# Side-chain swaps in an antibody against a YolD-like protein

The target, a bacterial YolD-like family protein: MSDAIKGVRAKIRWKPTSAMHHLQKRKSRGHLPPDATLEDYEKIILKVLSDKSAQVYRYWYNRVPYVTVIAVVQNKQWLVMFNYDGIMESCFVLERPQQYLAKPGFEWIGFLREVDNEL

The starting antibody Fv: VH: QVQLVQSGAEVKKPGASVKVSCRASGYTFRRSFISWVRQAPGQGLEWMGWIRISDGDTDYSQKLQGRVTMTTDTSTNTVYMELRTLQSDDTAVYYCARFSLVLDSSGSYVWKWVWGQGTTVTVSS VL: DVVMTQSPLSLPVTLGQPASISCRSSQSLLFPPPNSTLNWFQQGPGQSPRRLIYKASIRDSGVPDRFSGSGSGTDFTLKISRVEAEDVGVYYCMQRSQYPLTFGGGTKVEIK

A model of the two together, with the target as the first chain:
Amino acid sequence: MSDAIKGVRAKIRWKPTSAMHHLQKRKSRGHLPPDATLEDYEKIILKVLSDKSAQVYRYWYNRVPYVTVIAVVQNKQWLVMFNYDGIMESCFVLERPQQYLAKPGFEWIGFLREVDNEL
Amino acid sequence: QVQLVQSGAEVKKPGASVKVSCRASGYTFRRSFISWVRQAPGQGLEWMGWIRISDGDTDYSQKLQGRVTMTTDTSTNTVYMELRTLQSDDTAVYYCARFSLVLDSSGSYVWKWVWGQGTTVTVSS
Amino acid sequence: DVVMTQSPLSLPVTLGQPASISCRSSQSLLFPPPNSTLNWFQQGPGQSPRRLIYKASIRDSGVPDRFSGSGSGTDFTLKISRVEAEDVGVYYCMQRSQYPLTFGGGTKVEIK
């Protein structure tokens, strides 16, 4: 878990073509302004992954585990998700965090300050 | 089996400093956090701060900021807590506690707490 | 800081009878998802603290099933279904919702 977090913080890696698809989706939903760049989007990811009070979850989907990190950036609650190889899966605004995080598969682990450098 | 063994009791005068040691045995020291918690006579538990062993990163309670320093010596698997400018209300039992994330046999993440035996520090004139 | 308030402060109990300890937080502990930020500790006379319950209701390894925790949000309860002599000591709740970690004032359980 900690190695994946450090890996994404050092270099954000996306699956082929997914970065631009996620960026456009954030703009269309009003999570980012219409003129936001990939650099603006990735700055949000890095802010989330550098917030010592960020909340860290493990998320299971189809028996595949993902690291999920959640923090407030610019008054919006952002979720960052990546696999254990440090490859980005998603980054978006949680509009209903209590409802979303109550779904099956989410396991709260701790704060980023606690999890970073564990397991 | 992980054990935390603390240094012995200390008697200090006001204005002095105390340095309490906490030595870990039986486990990999670098992948853990050591918290310090104190308990004044007849009082509850008070969190003082923690140190991440891998890089020495610390976070101290605001009340103690400026008076407390936590350090590590990885060659001896030991953490030190130094409290300076002691006053009578610093009289307490000081506990170190290992707070670590582990995987259980089912693959679930579990936080484990392991406590040292405590070190009595008495501050009196 | 999150203030944790316990009641009662002292709880004399007859052996074999139930005991109930209340803990209230000054802020909701529902985020992250309910019951993940509240712990219960036991401290026997002259001993170091020992965790009993985490995530408000999950017993730690080796904790007898006579101990149970319940509650969410701001109100939490530790129950001992049948008090034994070894249960004497002080019980603390602790929140992990934010730093600094904060403990309740303690509840002293003793045999009357």

The site spans target strands bearing Q55, R58 and F106 through F111, helical residues L101, R113 and E114, and loop residues including M1, Y84 and N117. Antibody residues are marked VH or VL and numbered sequentially along each chain; unmarked residues are the target's. All structures and binding effects here come from computation, not laboratory measurement.

## Trial 1: VH L103A, VH Y109I and VL R96V

How does predicted affinity change with these swaps?

Result: It falls sharply. Beforehand, VH L103 grazes R58, VH Y109 lies against M1, R58 and I109 and hydrogen-bonds to Y84, and VL R96 rests on W108 while pairing with E114. The variant cannot be placed reliably. Removing the ring and the charge may both hurt, but their effects cannot be separated.

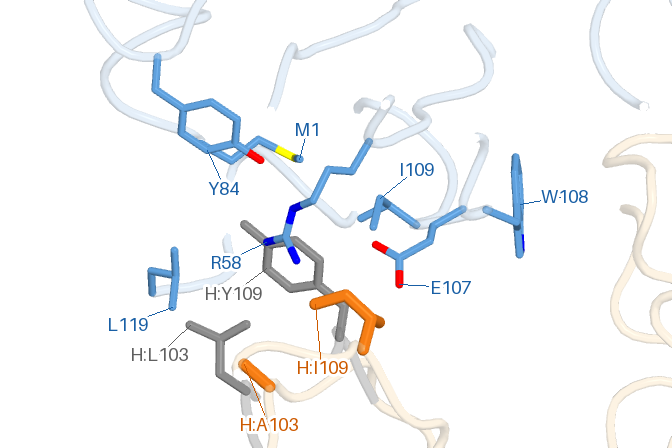
VH Y109I and VH L103A near R58 and I109, with old side chains gray, new ones orange and target residues blue. Throughout, dashed lines are the polar contacts of just the one model drawn; the text follows the consensus of the predictions, so the two can differ.

## Trial 2: VH F33T

Would one expect VH F33T to bind less well than the working design?

Result: No, comparable binding is expected, and the swap is not kept. Phenylalanine leans on R113 and E114, whereas the smaller threonine makes no lasting contact. VH W111 picks up E118, possibly compensating.

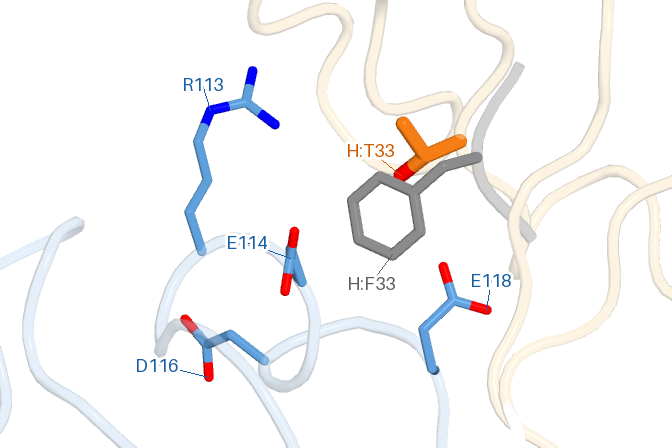
VH F33T beside R113 and E114.

## Trial 3: VH R52H

Does VH R52H damage predicted binding?

Result: It does, so arginine stays. Histidine keeps the packing on N117 and adds a hydrogen bond to it, while VH D59 stops packing against R113. These contacts do not clearly explain the decline.

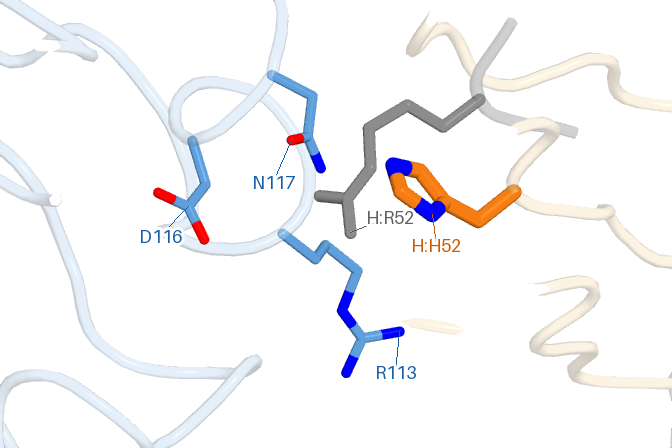
VH R52H near R113 and N117.

## Trial 4: VH Y109D and VL F31Y

Does this pair weaken or strengthen the modelled association?

Result: It weakens it. Aspartate forms a salt bridge with R58 but gives up the tyrosine's broad packing and its bonds to Y84 and E107. VL Y31 meets Q55 as phenylalanine did. A charge pair seems a poor substitute for the ring, though neither swap is tested alone.

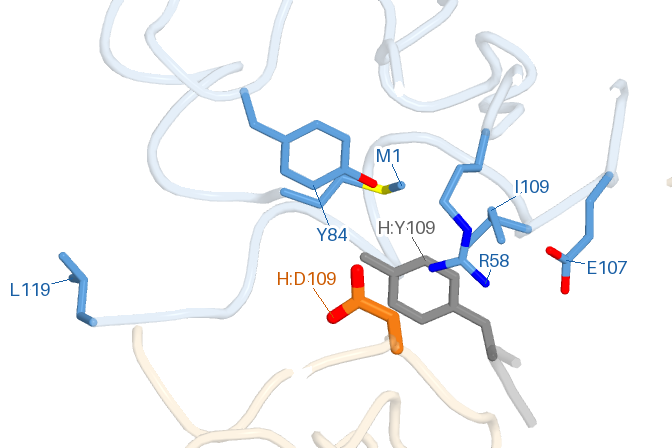
VH Y109D among M1, R58, Y84 and I109.

## Trial 5: VH D59N

True or false: VH D59N leaves predicted binding almost unchanged.

Result: True, and the working design stands. Neutral asparagine still lies against R113 but loses the salt bridge, and VH D57 parts from K52. Neither charge pair appears essential, perhaps because water competes for such partners.

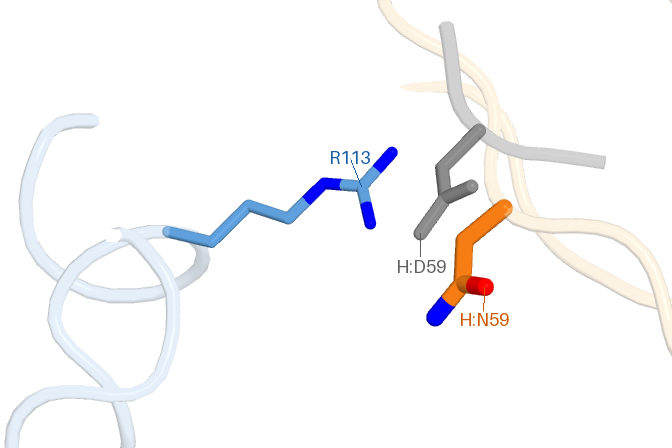
VH D59N beside R113.

## Trial 6: VL P33M

For predicted binding, is VL P33M an upgrade or a downgrade?

Result: An upgrade, which becomes the working design. Proline touches L101, while methionine reaches Y57, F106, E107 and W108. Its long, flexible, nonpolar side chain probably suits this largely aromatic patch. The backbone of neighbouring VL P32 also gains a hydrogen bond with Y57.

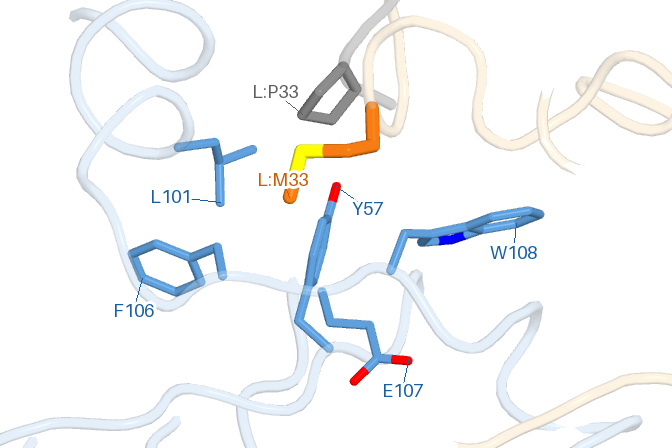
VL P33M among Y57, L101, F106 and W108.

## Trial 7: VH R31N and VL S36Y

What happens to predicted affinity with these swaps?

Result: It rises, and both are carried forward. Tyrosine at VL 36 extends serine's contact with W108 to include E107. At VH 31, arginine's packing on L119 gives way to asparagine's faint touch on N117. Wider coverage of the strand is a plausible cause, but the credit belongs to the pair.

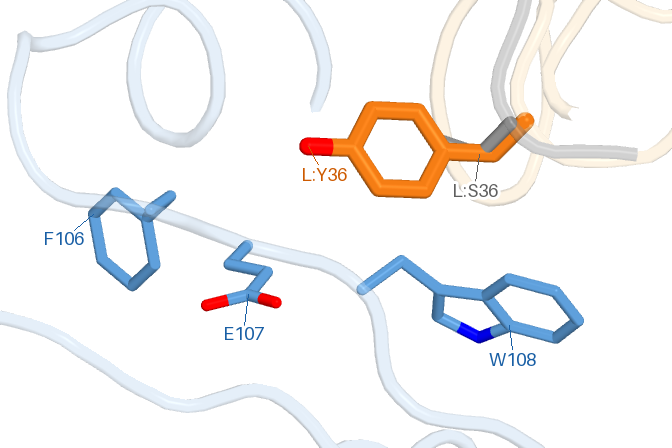
VL S36Y beside E107 and W108.

## Trial 8: VH R52E and VL Y99L

Is this variant predicted to bind less well than the working design?

Result: Yes, its predicted binding is much weaker. Glutamate removes a like-charge encounter with R113, but also loses arginine's hydrogen bond to that residue's backbone and its packing on N117. Leucine at VL 99 keeps F111 yet lacks the hydroxyl to bond with E114. Either loss could matter.

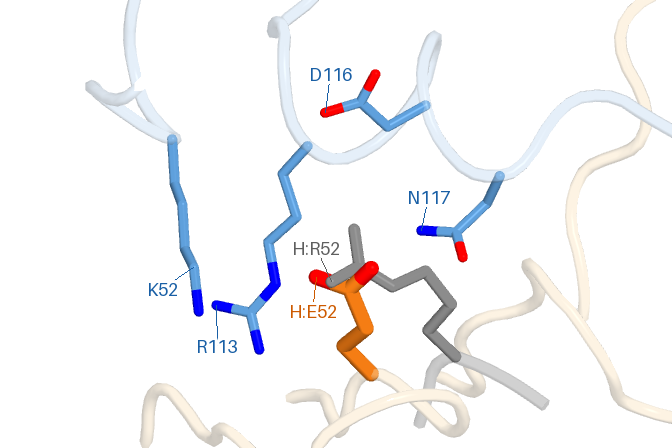
VH R52E near K52, R113 and N117.

## Trial 9: VH S100K and VH Y109F

Do these swaps harm modelled binding?

Result: They don't; it is stable, and neither is adopted here. Lysine only brushes E118, where serine had no regular partner. Phenylalanine loses the hydrogen bond to Y84 but keeps the ring's packing and adds contact with E107, suggesting that the hydroxyl is dispensable.

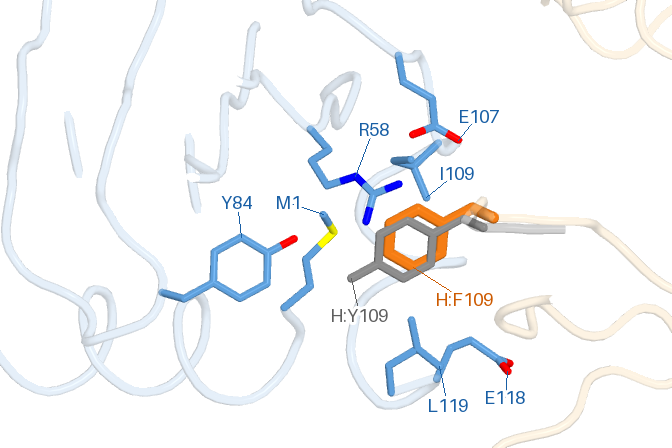
VH Y109F among M1, R58, Y84 and I109.

## Trial 10: VL F31G and VL S97T

Is the predicted association weaker or stronger with this pair?

Result: Far weaker. Glycine removes the ring that rests on Q55, while threonine, like serine, merely skims F111. VH contacts with R113, E114 and N117 also lapse. Lost packing and a floppier loop are likely causes, though the glycine swap is not isolated.

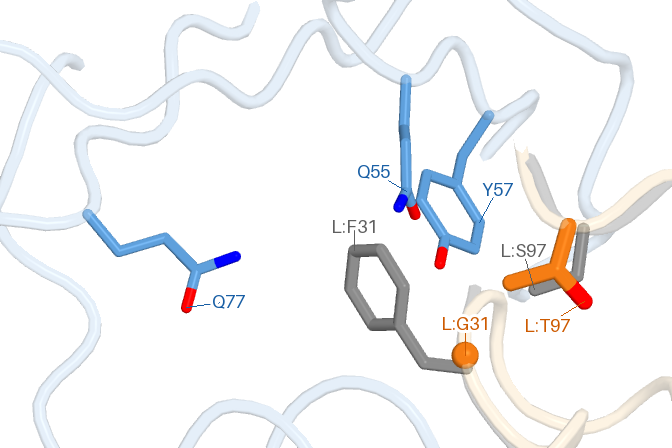
VL F31G and VL S97T, shown with Q55 and Y57.

## Trial 11: VH F33Y and VH L101M

Is it true that these swaps change predicted binding very little?

Result: False; it deteriorates. Methionine meets I109 and E118 just as leucine does. Tyrosine gains a backbone hydrogen bond with N117 but leaves E114, and VH R52 and VH S54 both release N117. With gains offsetting losses, the contacts give no clear reason.

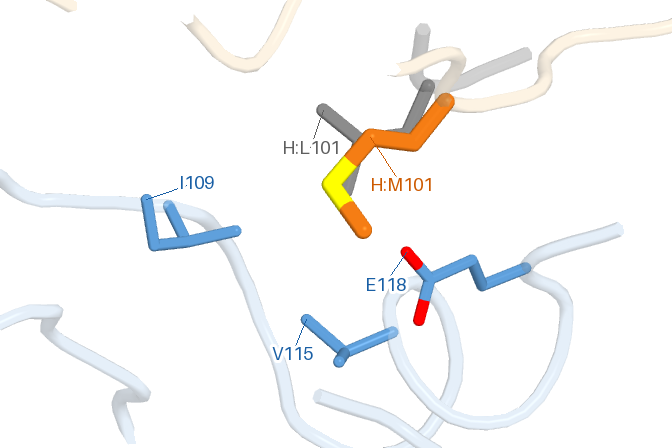
VH L101M near I109, V115 and E118.

## Trial 12: VL T37A

Is VL T37A a step up or down for predicted binding?

Result: A large step down. Threonine sits against W108, which the shorter alanine scarcely reaches. VL Y36 also loses E107, and VH F33 loses R113. Threonine's branched side chain may both fill space beside the tryptophan and steady the loop.

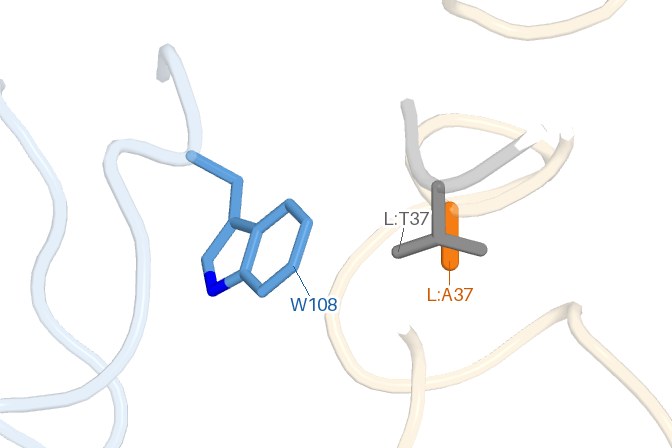
VL T37A beside W108.

## Trial 13: VL F31P and VL M33P

How does predicted affinity respond to these prolines?

Result: It falls. VL 31 trades Q55 for Y57 and W108, while VL 33 gives up methionine's hold on Y57, L101, F106 and W108. VL P32 shifts from Q55 to L101. The stiffened loop apparently settles differently without making up for the lost side chains.

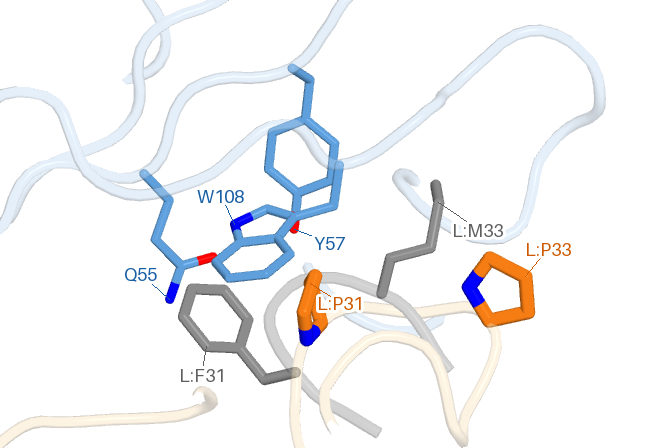
VL M33P and VL F31P near Q55, Y57 and W108, with the old binder laid onto the new pose.

## Trial 14: VH F33L

Should VH F33L be expected to bind less well than the working design?

Result: No, similar binding is expected, and phenylalanine stays. The ring contacts R113, E114 and N117, while leucine only grazes E114. VH D57 and VH T58 lose bonds to R113, but VL P32 gains packing on F111 and VL Y99 on E114. As with threonine, the ring seems optional.

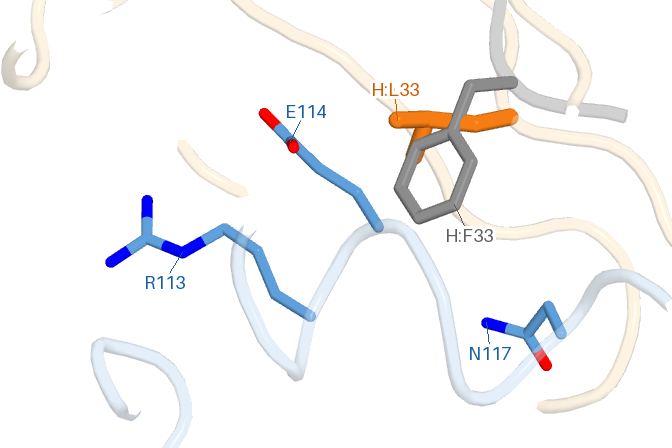
VH F33L near R113, E114 and N117.

## Trial 15: VH Y109F, VL L30N and VL N35H

Does this combination damage predicted binding?

Result: It doesn't; predicted binding improves, and all three enter the working design. Phenylalanine keeps M1, R58 and I109, drops Y84 and L119, and gains a backbone hydrogen bond with E107. VL 30 remains marginal at Q98, and VL 35 has no consistent partner before or after. The contacts leave the gain unexplained, and VH Y109F brought no net benefit alongside VH S100K.

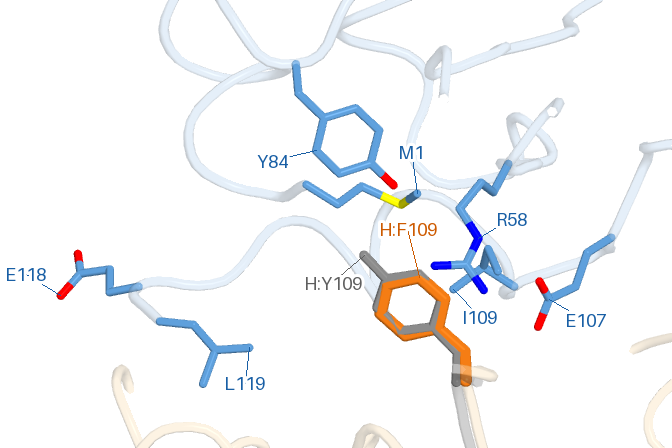
VH Y109F among M1, R58, E107 and I109.

## Trial 16: VL M33P

Does VL M33P weaken or strengthen the modelled association?

Result: It weakens it greatly, so methionine stays. Proline touches Q98 and makes a backbone hydrogen bond with Y57, but abandons methionine's packing on Y57, F106, E107 and W108. VL Y36 also lifts off E107 and W108. This lone reversal supports the idea that covering the aromatic patch matters.

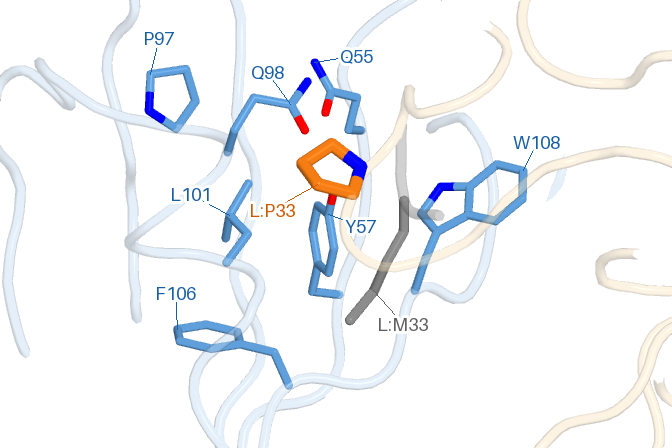
VL M33P near Y57, Q98, F106 and W108.

## The final design

The best design comes from trial 15 and is predicted to bind far better than the start, with a confidently modelled interface. It carries VH R31N, VH Y109F, VL L30N, VL P33M, VL N35H and VL S36Y.

Its sequence: VH: QVQLVQSGAEVKKPGASVKVSCRASGYTFRNSFISWVRQAPGQGLEWMGWIRISDGDTDYSQKLQGRVTMTTDTSTNTVYMELRTLQSDDTAVYYCARFSLVLDSSGSFVWKWVWGQGTTVTVSS VL: DVVMTQSPLSLPVTLGQPASISCRSSQSLNFPMPHYTLNWFQQGPGQSPRRLIYKASIRDSGVPDRFSGSGSGTDFTLKISRVEAEDVGVYYCMQRSQYPLTFGGGTKVEIK

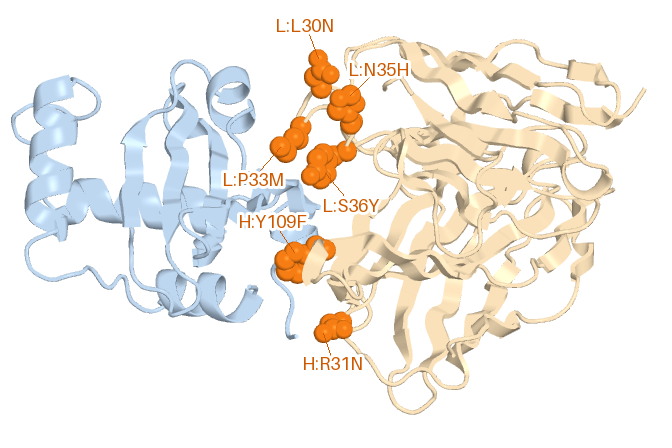
The final complex, target pale blue and binder pale orange, with side chains that differ from the start as orange spheres.

## What this target wants from a binder

Above all, the predictions favor close packing around W108, Y57 and F106. The clearest evidence is for long, nonpolar methionine at VL 33 and threonine at VL 37. Aromatic rings at VL 31, against Q55, and VL 36, against E107 and W108, also look useful, on evidence from combined swaps.

Over M1, R58 and I109, they favor an aromatic ring at VH 109, with or without a hydroxyl. Along R113, E114 and N117, they favor keeping arginine at VH 52 and, less certainly, VL R96 and VL Y99 as polar partners for E114. VH 33 tolerates smaller side chains, and VH 59 can lose its charge.

The predictions argue against proline at VL 33, alanine at VL 37, and giving up broad packing for a salt bridge or hydrogen bond.